The target was a DUF2187 domain-containing protein from Bacillus cereus.

Target sequence: MDKMKSFSTIKIGDNVQFPYRKDTSLQLSGSVVKIFENTIIVDITEMLQRDGRINEIEDRQLVKHGIYKRINIRKKNL

Starting binder sequence: QITVEEIVNMFDEEGIEGLYTLFAYYLSDPAVVKKLGKKKIKKLRKKVIQRAKGKDKKLYEDFIEDLEKLLRRLA

A model of the two together, with the target as the first chain:
């Protein structure tokens, strides 16, 4: 059975990268905290803290399925 | 800390942006969903359905589907 990317169903705790809806030239990244049928919620607080942009961009982003990609920065302890 | 009345006001005053905030900060938190409960989630869904008119209809329909799935999980 092939368990490659065809089974890459997003799950809570996964890290994702996606363009910011208000400025698509800006790539945001963070961890998935909620999964809805049509959207997910990504917590980007760590990235905002690292980049010093906490007050400029909301720390939780609503992202439609299909526009983010999973990133594998390190095996996170789940 | 956040009440249903505050959530409804945010939704009523901000429209689709209020729905983004509702999903990002309140409905994404299982503790908030549990506090709200099935009855209040149904009330929120009903209000979104009532707003699903005009130019934002497609976006409201997306959120209605997400609310429906949420209600199913609460059953």
């Amino acid at each position: 059975m092939d368990k490659m990317k065809s089974f890459s169903t997003i799950k809570i705790g996964d890290n994702v990268q996606f363009p910011y809806r208000k400025d698509t030239s800006l790539q945001l990244s963070g961890s998935v905290v909620k999964i809805f049928e049509n959207t997910i919620i990504v917590d980007i607080t760590e990235m905002l803290q690292r980049d010093g942009r906490i007050n400029e961009i909301e720390d939780r982003q609503l992202v439609k399925h299909g526009i983010y990609k999973r990133i594998n920065i390190r095996k996170k302890n789940l | 800390q956040i009440t249903v009345e505050e959530i409804v006001n945010m939704f009523d005053e901000e429209g689709i942006e209020g729905l983004y905030t509702l999903f990002a900060y309140y409905l994404s938190d299982p503790a908030v969903v549990k506090k709200l409960g099935k009855k209040k989630i149904k009330k929120l869904r009903k209000k979104v359905i009532q707003r699903a008119k005009g130019k934002d209809k497609k976006l409201y329909e997306d959120f209605i589907e997400d609310l429906e799935k949420l209600l199913r999980r609460l059953a």

Structures and outcomes alike were computed, with nothing measured in the laboratory.

With S to E at position 28, F to A at position 63 and K to S at position 69, the binder was expected to bind more tightly. Binder residue 28 had rested against the target's I41; as glutamate it met K34 and paired with R60, plausibly a good match of charges. The binder's A63 only grazed the target's L62, where phenylalanine had packed, and its S69 hydrogen-bonded to the target's E37. No single substitution could be credited, and all three passed into the parent, the design on which further mutants were built.

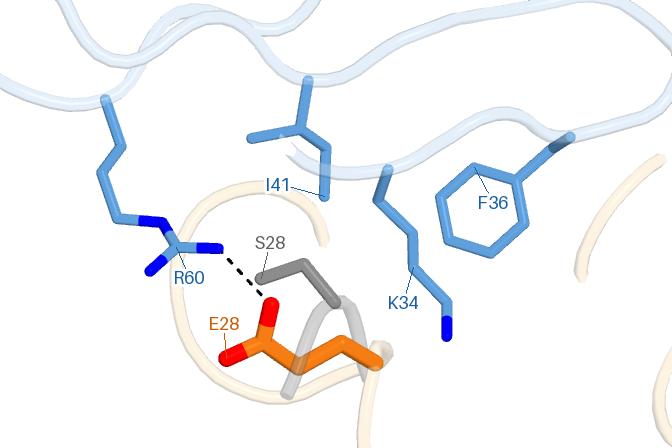
S to E at binder position 28 near target K34, F36, I41 and R60, with the old side chain gray, the new one orange and target residues blue. In every panel, a dashed line is a polar contact in that particular model; the description keeps to bonds found in a majority of the models.

Carrying Y to F at position 20, Y to K at position 60 and D to E at position 62, the binder was predicted to be severely impaired, and the parent was kept. No reliable pose emerged. In the parent, binder Y20 lay against the target's R21, E58, Q61 and L62, hydrogen-bonding to Q61 and the L62 backbone. Phenylalanine lacks the hydroxyl for such bonds, though the other substitutions may also have contributed.

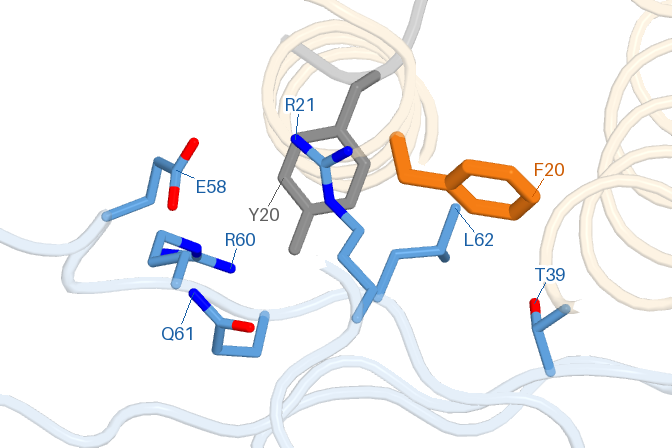
Y to F at binder position 20, overlaid on the parent's pose, near target R21, T39, E58, R60, Q61 and L62.

Substituting G to S at position 15 presumably made the binder superior to the parent, and it was carried forward. Neither residue at this loop position touched the target consistently, and a few contacts elsewhere disappeared, so the interface did not explain the gain.

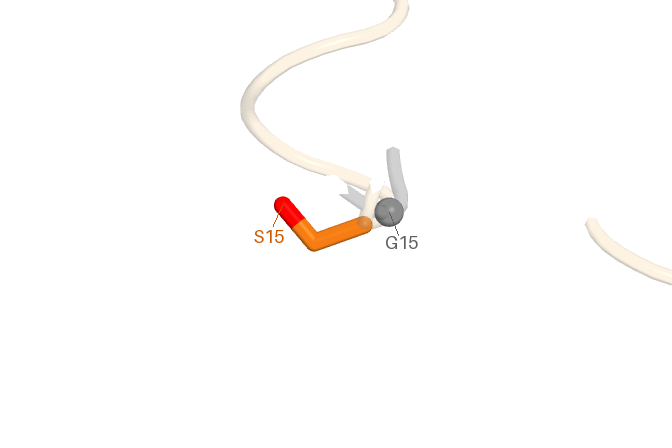
G to S at binder position 15, with no target residue close enough to draw.

With Y to N at position 20, F to R at position 23 and A to G at position 24, the binder was expected to bind far less tightly, and the mutant was discarded. It could not be placed with confidence. The original residues had covered the target's R21, R60, Q61 and L62. Losing two aromatic rings, bringing charge beside a leucine and putting glycine in a helix could each have been costly.

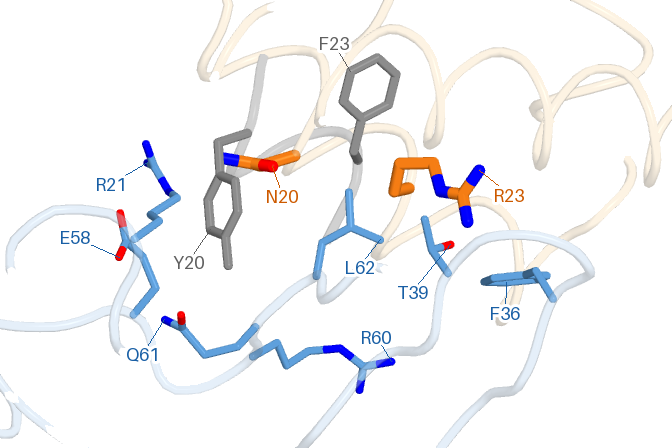
Y to N at binder position 20 and F to R at position 23, overlaid on the parent's pose, near target R21, F36, T39 and R60 to L62.

A mutant carrying L to I at positions 27 and 59 and D to E at position 62 was greatly impaired in predicted binding and was set aside. Its pose was uncertain. Binder L27 had packed against the target's F36, L59 against the target's L62, V63 and K64, and D62 against the target's N38. Isoleucine branches closer to the backbone than leucine and may have fitted poorly, although the longer acid could not be excluded as a cause.

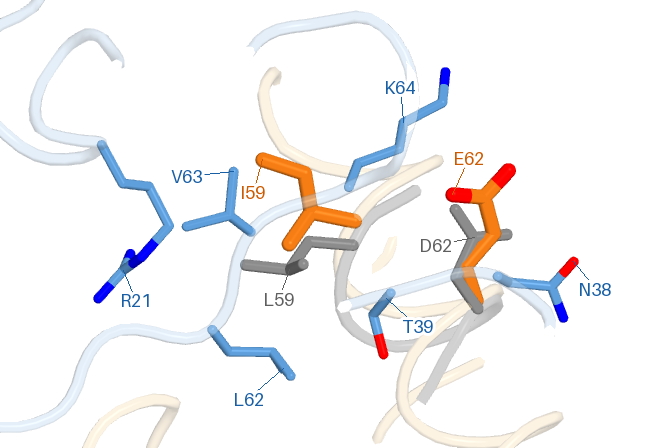
L to I at binder position 59 and D to E at position 62, near target N38, T39 and L62 to K64.

Changing E to Y at position 65 presumably left the binder much inferior to the parent, which stayed in place. The glutamate had merely brushed the target's N38, whereas tyrosine lay against E37. Meanwhile, binder L59 lost the target's V63 and binder L70 lost F36, suggesting that the bulky ring disturbed the seating of their shared helix.

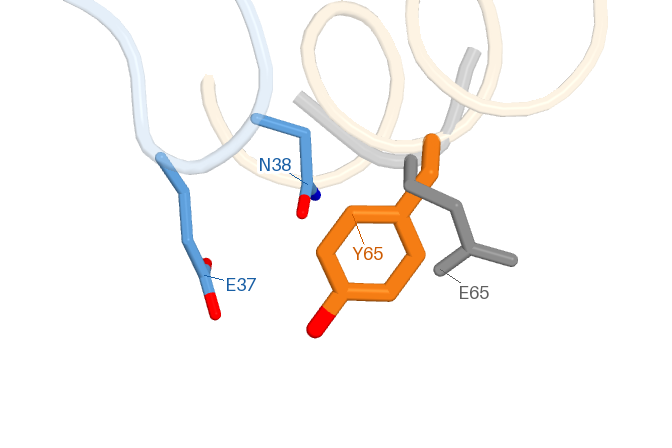
E to Y at binder position 65, near target E37 and N38.

With E to D at position 17, the binder was expected to bind about as tightly, and the parent was retained. Glutamate had formed salt bridges with the target's R21 and K22, while the shorter aspartate scarcely reached R21. Keeping a negative charge near this basic loop may have been enough.

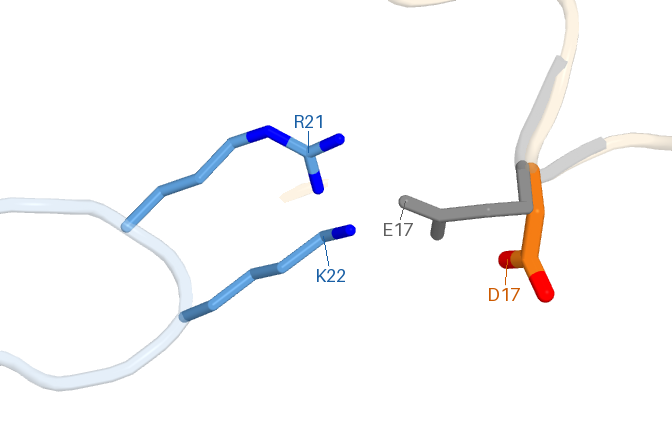
E to D at binder position 17, near target R21 and K22.

Carrying F to L at position 23, D to S at position 62 and E to N at position 65, the binder was improved in predicted binding and became the new parent. Binder L23 touched the target's L62 more lightly than phenylalanine had, and S62 and N65 only skimmed the target's N38 region. Binder E28 gained packing on the target's I41, while A24 and Y25 withdrew from the target's R60. Removing two acids near the target's E37 may have eased repulsion, but the substitutions were not tested separately.

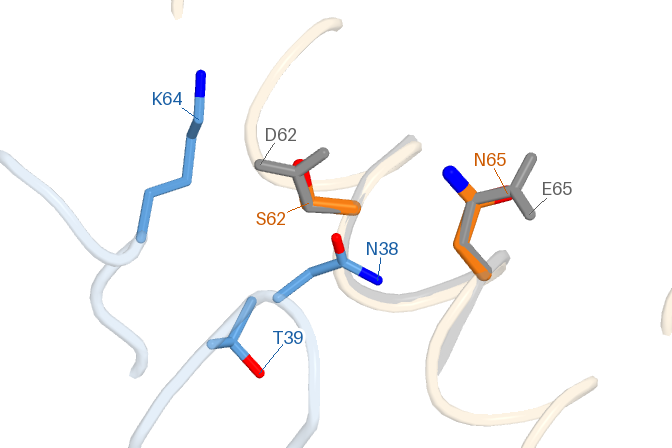
D to S at binder position 62 and E to N at position 65, near target N38, T39 and K64.

Together, E to D at position 17, Y to I at position 20 and Y to F at position 26 presumably made the binder inferior to the parent, and none was kept. Here binder D17 preserved both salt bridges, and position 26 had no lasting target contact before or after. Binder I20 still met the target's R21 but gave up all contact with Q61 and L62, making it the likeliest cause.

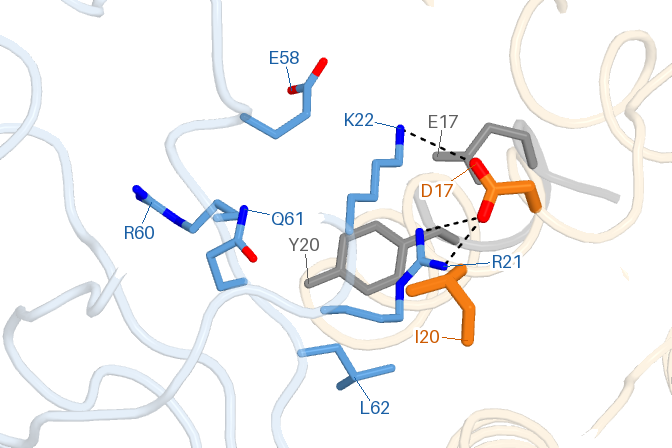
Y to I at binder position 20 and E to D at position 17, near target R21, K22, Q61 and L62.

With K to D at position 55, L to Q at position 59 and S to Q at position 62, the binder was expected to bind much less tightly, so the parent stood. Binder Q59 traded leucine's packing along the target's L62, V63 and K64 for a hydrogen bond to the L62 backbone, probably a poor exchange on a largely nonpolar surface. Binder Q62 settled against the target's N38 and K64, and position 55 lost its faint contacts. Binder Y20 also came away from the target's Q61.

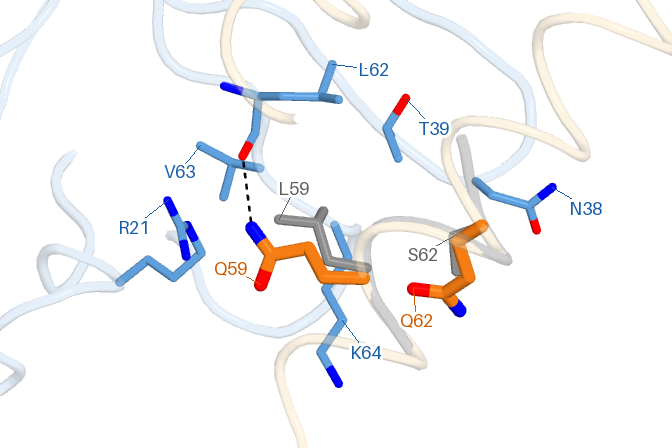
L to Q at binder position 59 and S to Q at position 62, near target N38 and L62 to K64.

Carrying only Y to F at position 20, the binder was predicted to be strongly impaired, and tyrosine was retained. The ring still lay on the target's R21 and L62, but the hydrogen bonds to Q61 and the L62 backbone were gone. Since only the hydroxyl had been removed, those bonds appeared central to the interface.

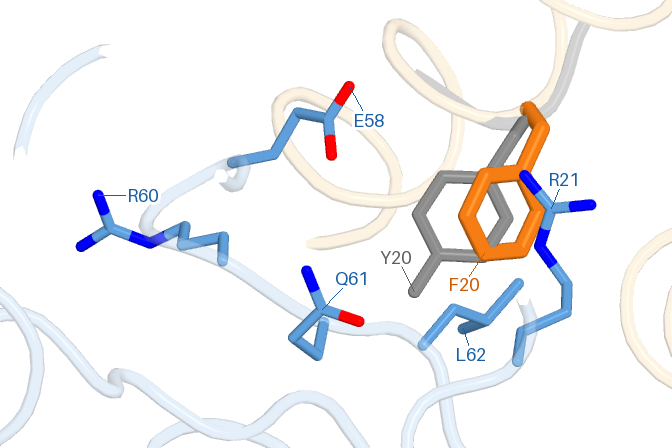
Y to F at binder position 20, near target R21, E58, R60, Q61 and L62.

Substituting E to Q at position 17 presumably made the binder far inferior to the parent, and it was rejected. Glutamine has nearly the shape of glutamate, yet it held no stable target contact, and binder D56 also lost its salt bridge to the target's R21. Charge therefore seemed to be what the basic loop required.

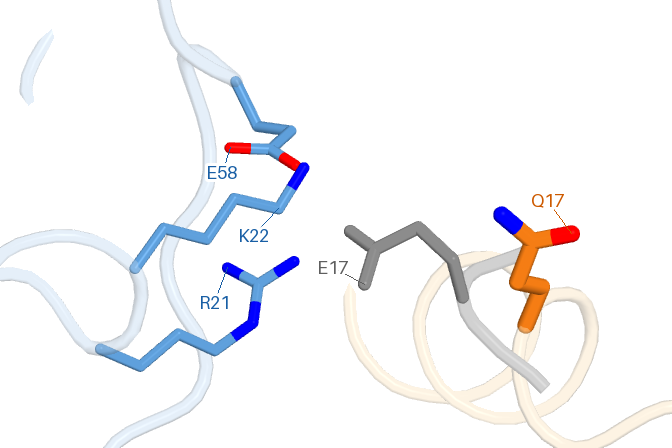
E to Q at binder position 17, near target R21, K22 and E58.

With E to L at position 17, the binder was expected to bind far less tightly, leaving the parent unchanged. Leucine made only glancing contact with the target's R21 and K22. A nonpolar side chain apparently could not replace the salt bridges.

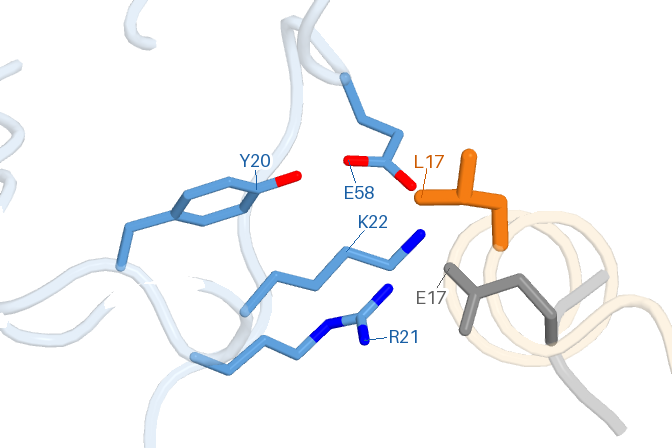
E to L at binder position 17, with the parent overlaid on the new pose, near target Y20, R21, K22 and E58.

A mutant carrying A to S at position 63, D to G at position 66 and L to Y at position 70 was heavily impaired in predicted binding and was dropped. No trustworthy pose was obtained. Binder D66 had hydrogen-bonded to the target's backbone from E37 to T39 and to the N38 and T39 side chains, and both it and binder L70 had packed on the target's F36. Losing that network was a plausible cause, though it was not isolated.

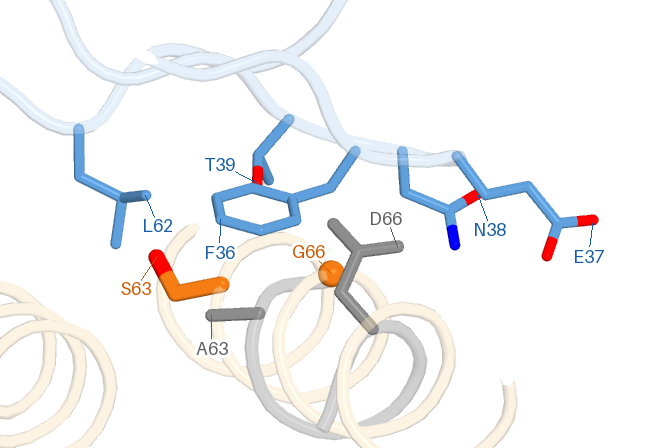
D to G at binder position 66 and A to S at position 63, overlaid on the parent's pose, near target F36 to T39 and L62.

Combining E to N at position 17, Y to L at position 20 and L to K at position 23 presumably made the binder much inferior to the parent, which was kept. The new contacts could not be established. The mutant lacked both the charge and the hydroxyl implicated earlier, and put lysine where leucine had grazed the target's L62.

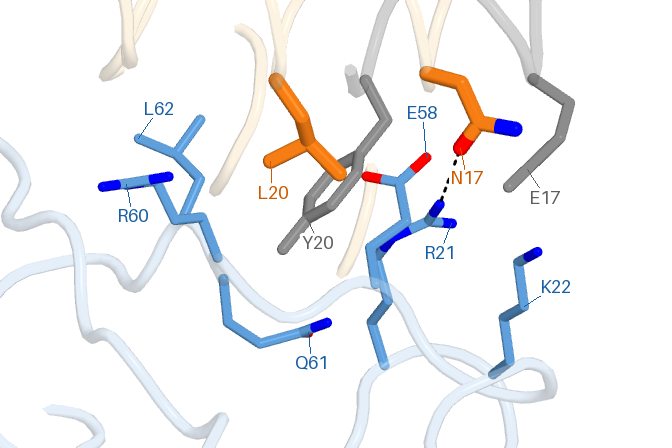
Y to L at binder position 20 and E to N at position 17, near target R21, K22, Q61 and L62.

With E to H at position 17, D to E at position 56 and A to I at position 63, the binder was expected to bind far less tightly, and the mutant was not adopted. Its placement was unresolved. Both acids that had paired with the target's R21 were altered, and isoleucine added bulk near the target's T39 and L62. The lost charge at position 17 may have been sufficient.

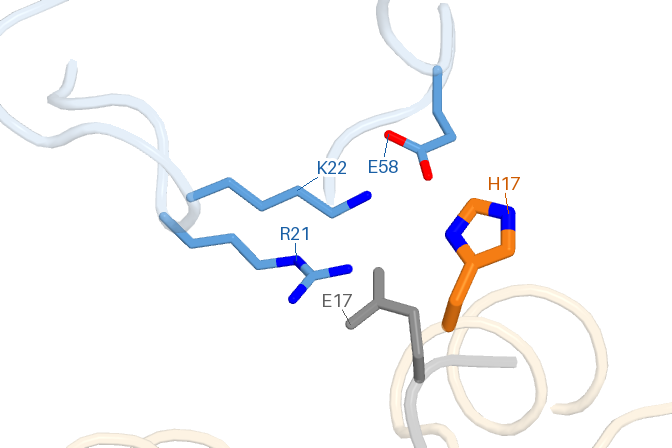
E to H at binder position 17, overlaid on the parent's pose, near target R21, K22 and E58.

The best design overall had a confidently modelled interface and was predicted to bind far better than the starting binder. It carried S15, L23, E28, S62, A63, N65 and S69.

Final binder sequence: QITVEEIVNMFDEESIEGLYTLLAYYLEDPAVVKKLGKKKIKKLRKKVIQRAKGKDKKLYESAINDLESLLRRLA

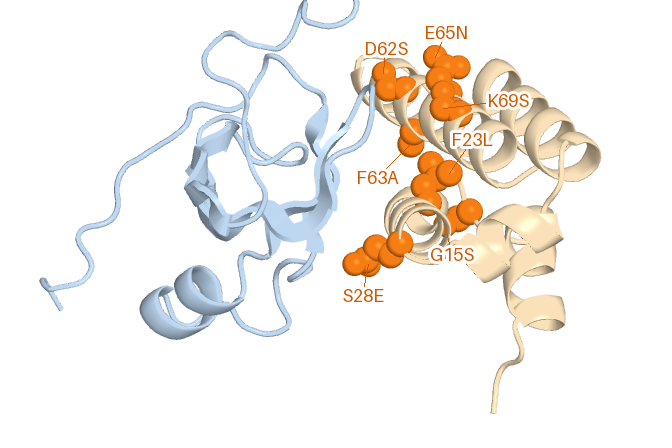
The final complex, with the target pale blue, the binder pale orange and side chains differing from the start shown as orange spheres.

The predictions most clearly favored tyrosine at binder position 20, hydrogen-bonded to the target's Q61 and L62 backbone, and an acid at position 17, facing the target's R21 and K22. Evidence from combined substitutions also supported glutamate at 28 for the target's R60, aspartate at 66 for the E37 to T39 backbone, leucine at 59 for L62 to K64, and leucines at 27 and 70 for F36. Aspartate at binder position 56 supplied a further salt bridge to the target's R21. Small, uncharged residues at binder positions 62, 63, 65 and 69 were compatible with better predicted binding. The predictions argued against neutralizing position 17, removing the hydroxyl at position 20 or placing a bulky ring at position 65.